Designing a nanobody against SsrA-binding protein

How can a binder cover a surface where oily side chains lie among charged ones? Burying hydrophobic groups is generally favorable, but burying a charge without a partner is costly. That is the problem posed by a patch of strands and loops on SsrA-binding protein from the Microgenomates group. Every structure and binding outcome here is a computed prediction, with no laboratory measurement behind it.

Target sequence: MKIINRRARHDYQLFENFEAGIALTGSEVKSVRTGRGDLAPSFVRIKDGEAWLVGANIPRYEAGSKDYDPIRTRKLLLHKNELVSLGTKMAQQNLTLVPISLYTKGRLVKARVALGKGKKQYEKRDAKRKKDIERDVEQALKGR

Starting nanobody: EVQLVESGGGLVQAGGSLRLSCVASGINANLYNMAWYRQPPGNERDWVATILGEKTYYADSVKGRFTVSRDNAKNTLYLQMNSLEPEDTATYYCWDYSNMIWGQGTLVTVSS

The two are predicted to dock like this:
């Protein structure tokens, strides 16, 4: 099953794309397998040397006793080399990462993410986000 | 730089009400994608409520008692908390999904 962000091509001019892993709970994996989820409000942010899927709604598959945040921020799994390369392109070309789809691949869930440029509404995206991405990439390059 | 400042916390008796405020300031500050979280003493932060654009979402434990809203003219996010219980005691934080920034928190104590 595949969850498609139907707003992506409407809101962004899209360029190259790539596959990333995503850290999900077992319940969230089951929800994606059954096609339950909404990527329309979501976006990808690079912070502290990691990539994060923000605002994606993945409902819990089974009821539980604790409160569950279906909008929780989720970590995308990318190699550090890939993250650095993407961060450089984003900063140099004023691009962002746009979530395209979530899908099952064997026992895992993967995310398709594209480089994109916002259309008429991207003007509210701030220069601070761009600077934060550059800072995170620079810290990753310096290493520990 | 975007800053978030919560206020409105305090001591209230069970069954009471409080309204929390989160004021956003700074270049490109906005309240389009926001959440409220809370951290009970000695515990992790728990999700309370989210507003994404025009859609709202609530944790089951607060549904029907809490309401999230925003006032774009004042650049303020609100959390109206009614029928408060001692289990609602926590430091309440606002979260900006777009900037991935937390506020400093405001303490709510509900006495029995």
């Amino acid at each position: 099953m595949k969850i498609i962000n139907r707003r992506a091509r409407h809101d962004y001019q899209l360029f190259e794309n790539f596959e990333a892993g995503i850290a999900l709970t077992g319940s969230e994996v089951k929800s994606v397998r059954t096609g339950r989820g909404d990527l329309a409000p979501s976006f990808v942010r690079i912070k502290d040397g990691e990539a994060w899927l923000v605002g994606a709604n993945i409902p819990r598959y089974e009821a539980g006793s604790k409160d569950y945040d279906p909008i929780r921020t989720r970590k995308l799994l990318l190699h550090k080399n890939e993250l650095v390369s993407l961060g450089t392109k984003m900063a140099q070309q004023n691009l962002t990462l746009v979530p395209i789809s979530l899908y099952t691949k064997g026992r895992l869930v993967k995310a398709r993410v594209a480089l994109g440029k916002g259309k008429k509404q991207y003007e509210k995206r701030d220069a601070k986000r761009k600077k934060d991405i550059e800072r995170d990439v620079e810290q990753a390059l310096k290493g520990r | 730089e975007v800053q978030l400042v919560e206020s409105g916390g305090g001591l209230v008796q069970a069954g009471g009400s409080l309204r929390l405020s989160c004021v956003a300031s700074g270049i490109n500050a906005n309240l389009y994608n926001m959440a409220w979280y809370r951290q009970p003493p000695g515990n992790e932060r728990d999700w309370v409520a989210t507003i994404l654009g025009e859609k709202t979402y609530y944790a089951d434990s607060v549904k029907g008692r809490f309401t999230v809203s925003r006032d774009n003219a004042k650049n303020t996010l609100y959390l109206q908390m009614n029928s408060l219980e001692p289990e609602d005691t926590a430091t309440y934080y606002c979260w900006d999904y777009s900037n991935m920034i937390w506020g400093q928190g405001t303490l709510v104590t509900v006495s029995s």

Residues are numbered sequentially along each chain, not by an antibody convention. All mutations are in the binder, and each mutant is made from, and compared with, the best design so far.

1. Do threonine 50 to valine and tyrosine 97 to tryptophan push affinity up or down? Prediction: down. In the starting design, Thr50 in CDR2 touches the target's Ile71, while Tyr97 in CDR3 lies against its Val54 and Ile71. Valine removes a hydroxyl and tryptophan adds bulk, but the mutant cannot be placed reliably, so neither can be singled out.

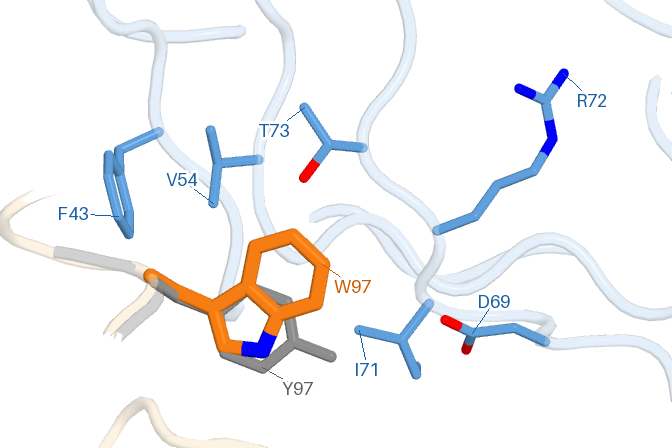
Tyrosine 97 to tryptophan, overlaid on the earlier pose near Val54, Asp69 and Ile71, with the old side chain gray, the new one orange and target residues blue. Throughout, dashed lines are the polar contacts of just the one model drawn; the text follows the consensus of the predictions, so the two can differ.

2. True or false: the serine 98 to glycine mutant binds less tightly than the best design so far? Prediction: true. Ser98 in CDR3 hydrogen-bonds through its backbone to the target's Arg45. Glycine could make that bond too, so its extra flexibility may be the trouble, although the mutant's position is too uncertain to tell.

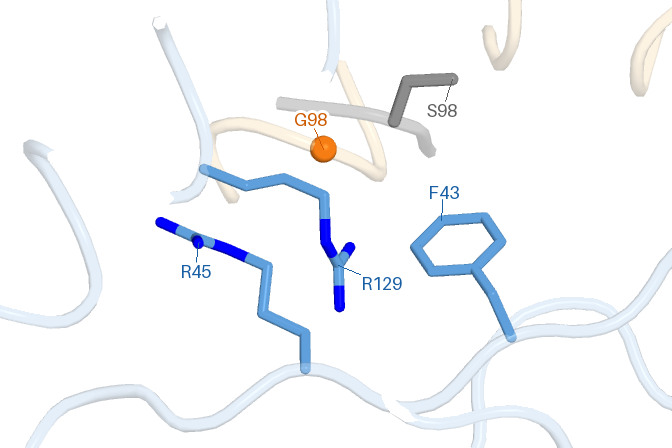
Serine 98 to glycine, near target Phe43 and Arg45.

3. Do alanine 59 to histidine and isoleucine 101 to serine reduce affinity? Prediction: yes, it seems to decrease. Ala59 in CDR2 rests against the target's Asp67, whereas Ile101 in CDR3 makes no steady contact. Histidine might crowd that target loop, but no dependable arrangement emerges to show it.

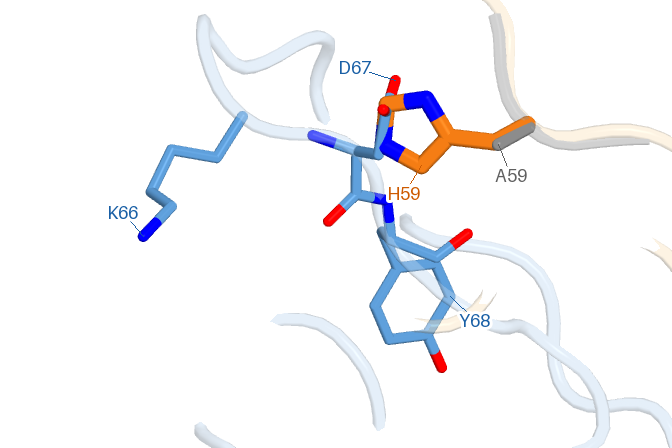
Alanine 59 to histidine, overlaid on the earlier pose near target Lys66, Asp67 and Tyr68.

4. Is the interaction likely to be reinforced by lysine 55 to asparagine and methionine 100 to aspartate? Prediction: no, likely undermined. Lys55 in CDR2 forms a salt bridge with the target's Asp38. Met100 in CDR3 nestles against target Arg45, Lys47 and Trp52, with a backbone hydrogen bond to Lys47. The new contacts are unknown, but losing either the positive charge or the hydrophobic chain could hurt.

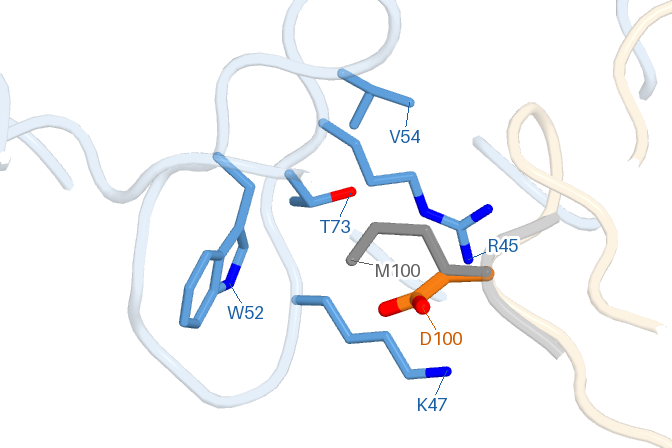
Methionine 100 to aspartate, overlaid on the earlier pose near target Arg45, Lys47 and Trp52.

5. What do tyrosine 57 to serine and tyrosine 97 to glutamine do to affinity? Prediction: they leave it about unchanged. Both rings, Tyr57 in CDR2 and Tyr97 in CDR3, touch the target's Ile71, so the contacts do not explain why polar replacements cost so little. The mutant's placement is doubtful, and the starting design stays.

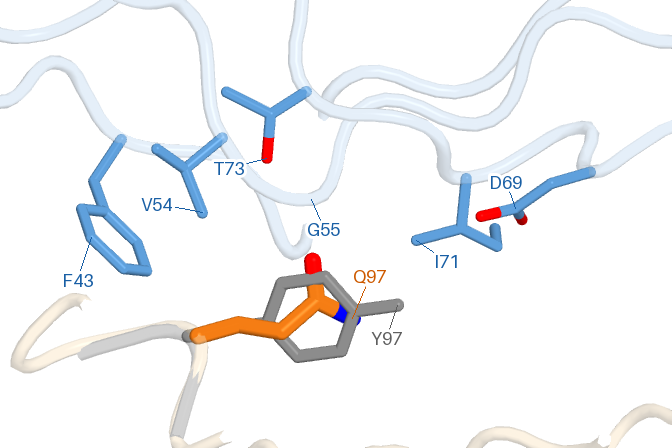
Tyrosine 97 to glutamine, overlaid on the earlier pose near target Val54, Asp69 and Ile71.

6. What is the net effect of alanine 29 to phenylalanine and methionine 100 to phenylalanine? Prediction: a net loss in binding. Ala29 in CDR1 has no lasting contact with the target, while Met100 lies against its Arg45, Lys47 and Trp52. With no trustworthy model of the new complex, either ring could be responsible.

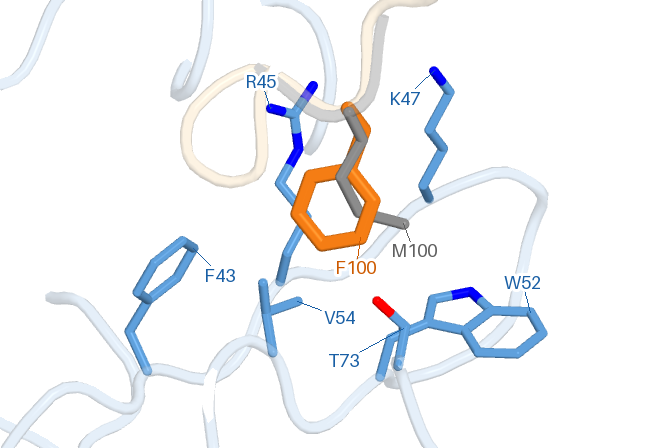
Methionine 100 to phenylalanine, overlaid on the earlier pose near target Arg45, Lys47 and Trp52.

7. Does tyrosine 57 to leucine move affinity up or down? Prediction: down. Leucine might seem a natural partner for the target's Ile71, which Tyr57 touches, yet the mutant finds no convincing fit. Loss of the ring is an incomplete explanation, since mutant 5 also lacks it.

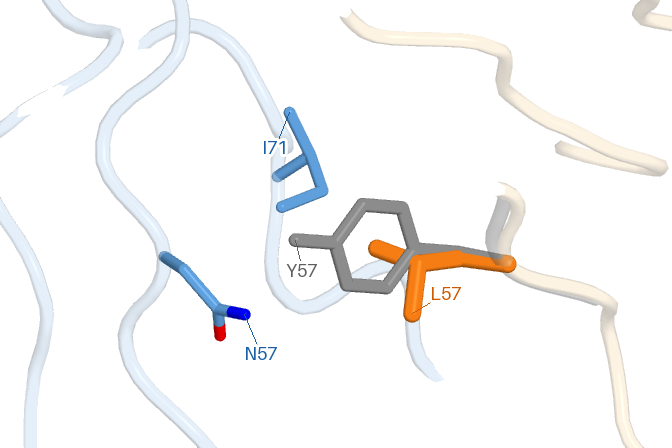
Tyrosine 57 to leucine, overlaid on the earlier pose near target Asn57 and Ile71.

8. True or false: the lysine 55 to arginine mutant binds less tightly? Prediction: false, it binds more tightly. Arg55 keeps the salt bridge to the target's Asp38, although the binder's Met100 loses touch with target Arg45. Arginine's broad guanidinium group may engage the carboxylate better than lysine's amine does. This becomes the best design so far.

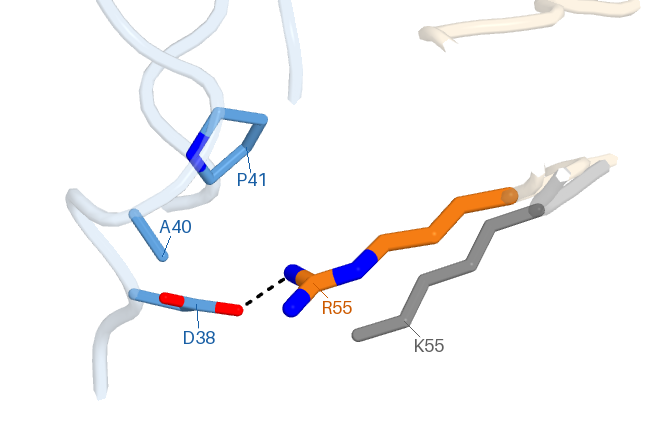
Lysine 55 to arginine, near target Asp38, Ala40 and Pro41.

9. Do leucine 52 to asparagine and tyrosine 97 to phenylalanine reduce affinity? Prediction: yes, it seems to fall sharply. Leu52 in CDR2 fits against the target's Pro41, Gly55 and Ile71, a largely nonpolar patch that may suit an amide poorly. Position 97 keeps its ring but loses its hydroxyl. The binding geometry is unresolved, so either change may matter.

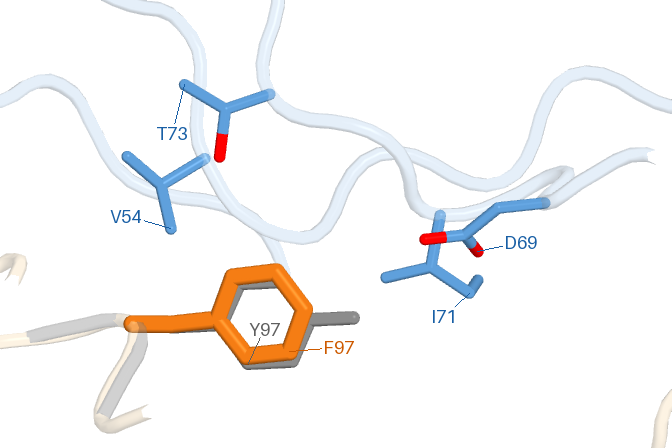
Tyrosine 97 to phenylalanine, overlaid on the earlier pose near target Val54, Asp69 and Ile71.

10. Are alanine 59 to histidine and isoleucine 101 to threonine likely to reinforce the interaction? Prediction: no, likely undermined severely. Ala59 adjoins the target's Asp67, and Ile101 now grazes its Lys47; the replacements cannot be located with confidence. Crowding by histidine would fit both this result and mutant 3, but each also removes the isoleucine.

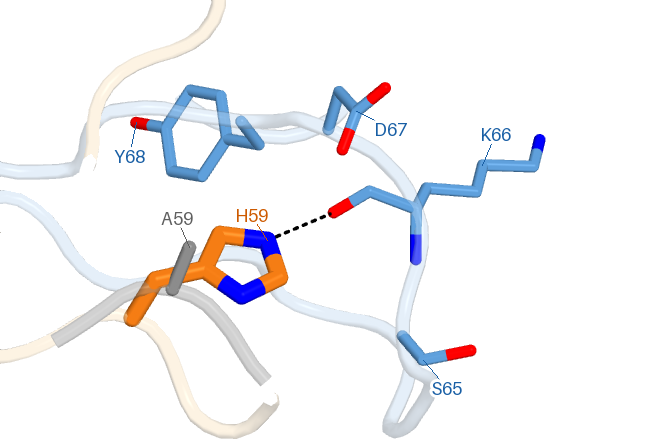
Alanine 59 to histidine, near target Ser65, Lys66, Asp67 and Tyr68.

11. What do arginine 55 to tyrosine and tyrosine 97 to tryptophan do to affinity? Prediction: they lower it greatly. Tyrosine cannot form a salt bridge with the target's Asp38, and tryptophan needs more room beside its Val54 and Ile71. Both are plausible costs, though the model settles on no clear arrangement.

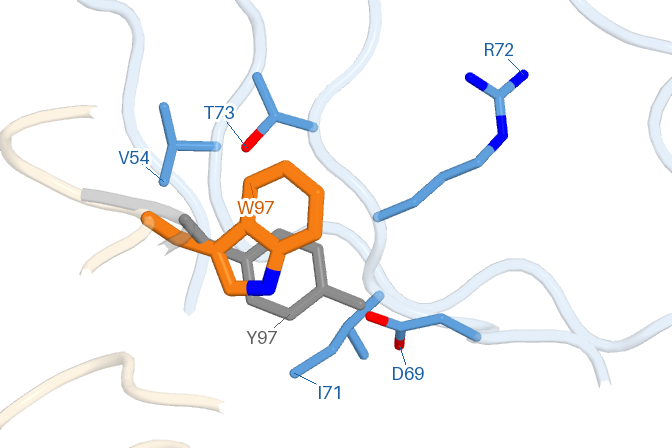
Tyrosine 97 to tryptophan, near target Val54, Asp69 and Ile71.

12. What is the net effect of arginine 55 to histidine and serine 98 to alanine? Prediction: a large net loss in binding. Histidine is shorter and mostly uncharged at neutral pH, so it probably cannot replace the bridge to the target's Asp38. Whether Ala98 keeps the backbone bond to target Arg45 is unclear, because the mutant's position is uncertain.

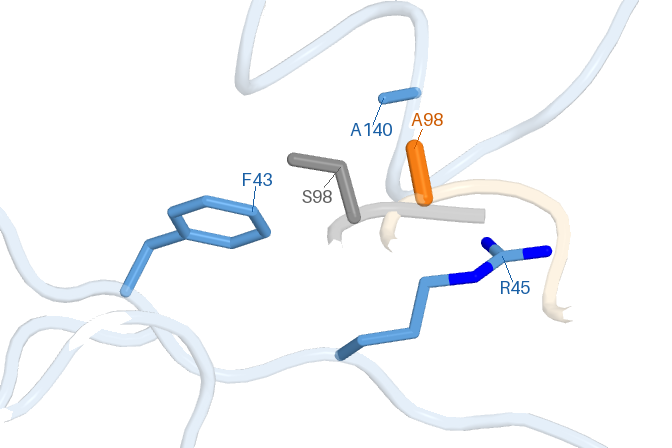
Serine 98 to alanine, near target Phe43 and Arg45.

13. Do tyrosine 97 to glycine and methionine 100 to tryptophan send affinity up or down? Prediction: far down. One mutation removes the ring touching the target's Val54 and Ile71, and the other puts a bulky indole where methionine meets its Lys47 and Trp52. Together they may distort CDR3, but no reliable structure confirms this.

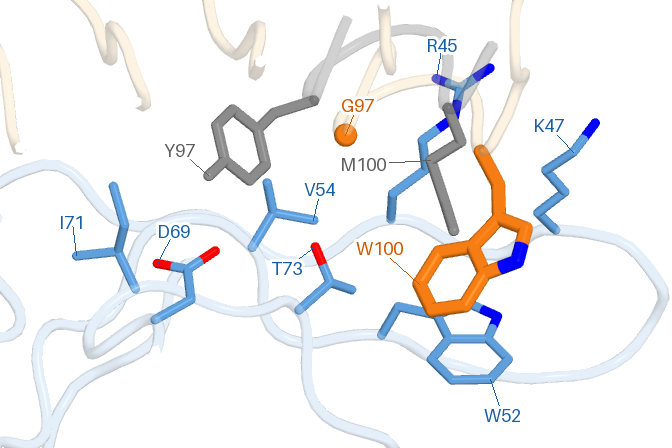
Tyrosine 97 to glycine and methionine 100 to tryptophan, near target Lys47, Trp52, Val54 and Ile71.

14. True or false: the mutant with serine 98 to threonine and methionine 100 to phenylalanine binds less tightly? Prediction: false, it binds much more tightly. Thr98 retains the backbone bond to the target's Arg45. Phe100 gives up methionine's backbone bond to target Lys47, but touches Arg45 and Val54 as well as Lys47 and Trp52. Elsewhere, the binder's Arg55 reaches Pro41, its Tyr97 leaves Ile71, and its Asn99 loses a backbone bond to Lys47. The flat ring may cover this strand surface better while branched threonine steadies the loop. Neither earns sole credit, especially as Phe100 also appears in mutant 6, with different companions. Both mutations are carried forward.

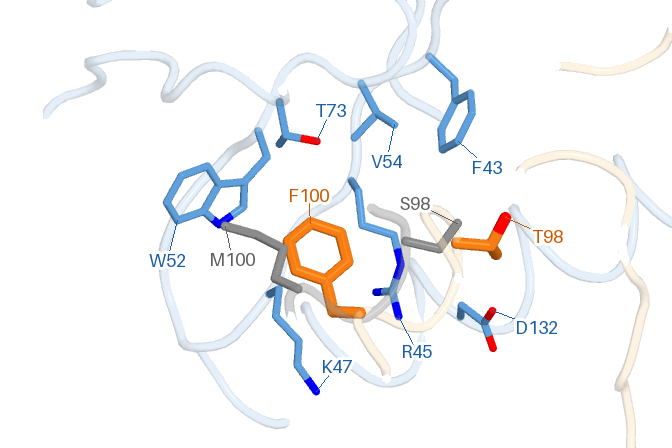
Serine 98 to threonine and methionine 100 to phenylalanine, near target Phe43, Arg45, Lys47, Trp52 and Val54.

15. Does tyrosine 57 to leucine reduce affinity in this new background? Prediction: yes, it seems to drop steeply. Tyr57 again starts out against the target's Ile71, and the leucine mutant again lacks a credible placement. The direction matches mutant 7, but the contacts leave the reason open.

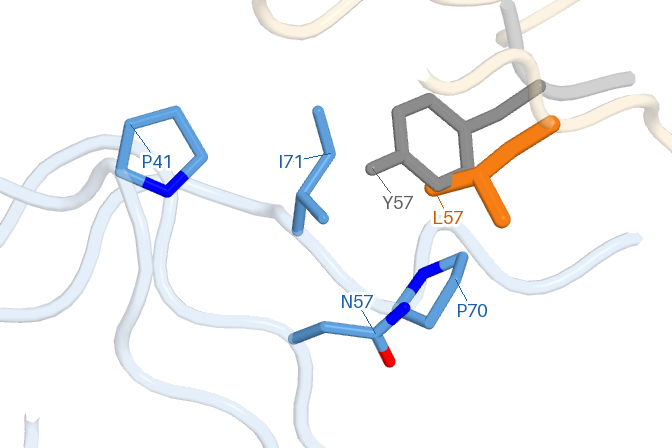
Tyrosine 57 to leucine, overlaid on the earlier pose near target Pro41, Asn57, Pro70 and Ile71.

16. Is the interaction likely to be reinforced by asparagine 33 to leucine? Prediction: yes, likely reinforced. Asn33 in CDR1 rests against the target's Phe43, whereas Leu33 only brushes Phe43, Val54, Gly55 and Ile71. The binder's Tyr97 trades Val54 for Ile71 and gains a hydrogen bond to Asp69, and its Phe100 reaches Thr73. Its Leu52 and Arg55 lose touch with Gly55 and Pro41, respectively. The benefit may come from removing an amide from nonpolar surroundings and letting neighbors resettle. The mutation is kept.

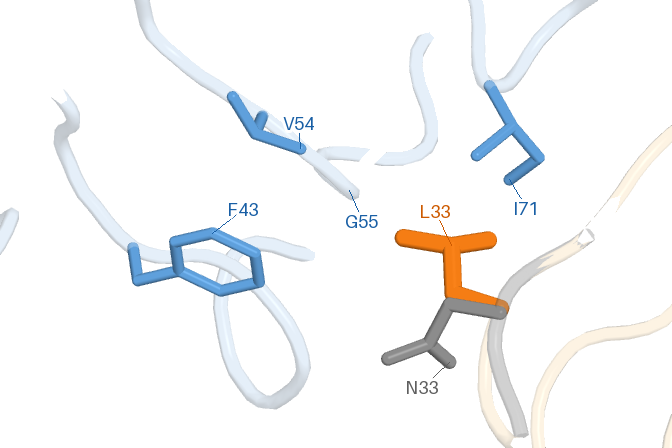
Asparagine 33 to leucine, with the old binder overlaid on the new pose, near target Phe43, Val54, Gly55 and Ile71.

The best design overall carries Leu33, Arg55, Thr98 and Phe100. It is predicted to bind far better than the starting nanobody, and its interface is modelled with confidence.

Final sequence: EVQLVESGGGLVQAGGSLRLSCVASGINANLYLMAWYRQPPGNERDWVATILGERTYYADSVKGRFTVSRDNAKNTLYLQMNSLEPEDTATYYCWDYTNFIWGQGTLVTVSS

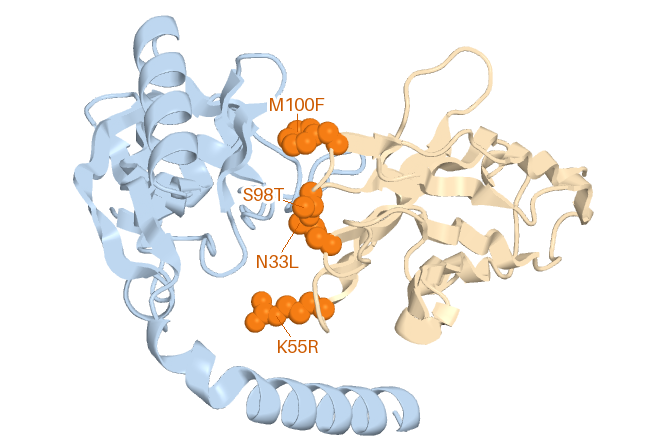
The final complex, with the target pale blue, the binder pale orange and side chains that differ from the start as orange spheres.

What, then, does this target want? The predictions favor a hydrophobic center with polar partners around it. The binder's Thr50, Leu52, Tyr57 and Tyr97 surround the target's Ile71, with nonpolar Leu33 nearby. In CDR3, the favored pairing is Thr98, which ends up against target Phe43, and aromatic Phe100, against Arg45, Lys47, Trp52 and Thr73.

The target's acids call for a long, positive side chain at binder position 55, preferably arginine, to meet Asp38, and for hydroxyls: Tyr37 and Tyr97 to Asp69, and Ser61 to Asp67. The binder's small Ala59 also adjoins Asp67, and its framework Trp47 covers target Tyr68, Asp69 and Pro70. Positions 37, 47 and 61 are never varied, so their needs are inferred from contacts alone.

The predictions most clearly disfavor leucine at binder position 57 and glycine at 98. On the weaker evidence of paired mutations, they also argue against losing the charge at 55, asparagine at 52, histidine at 59, tryptophan at 97, and aspartate or tryptophan at 100.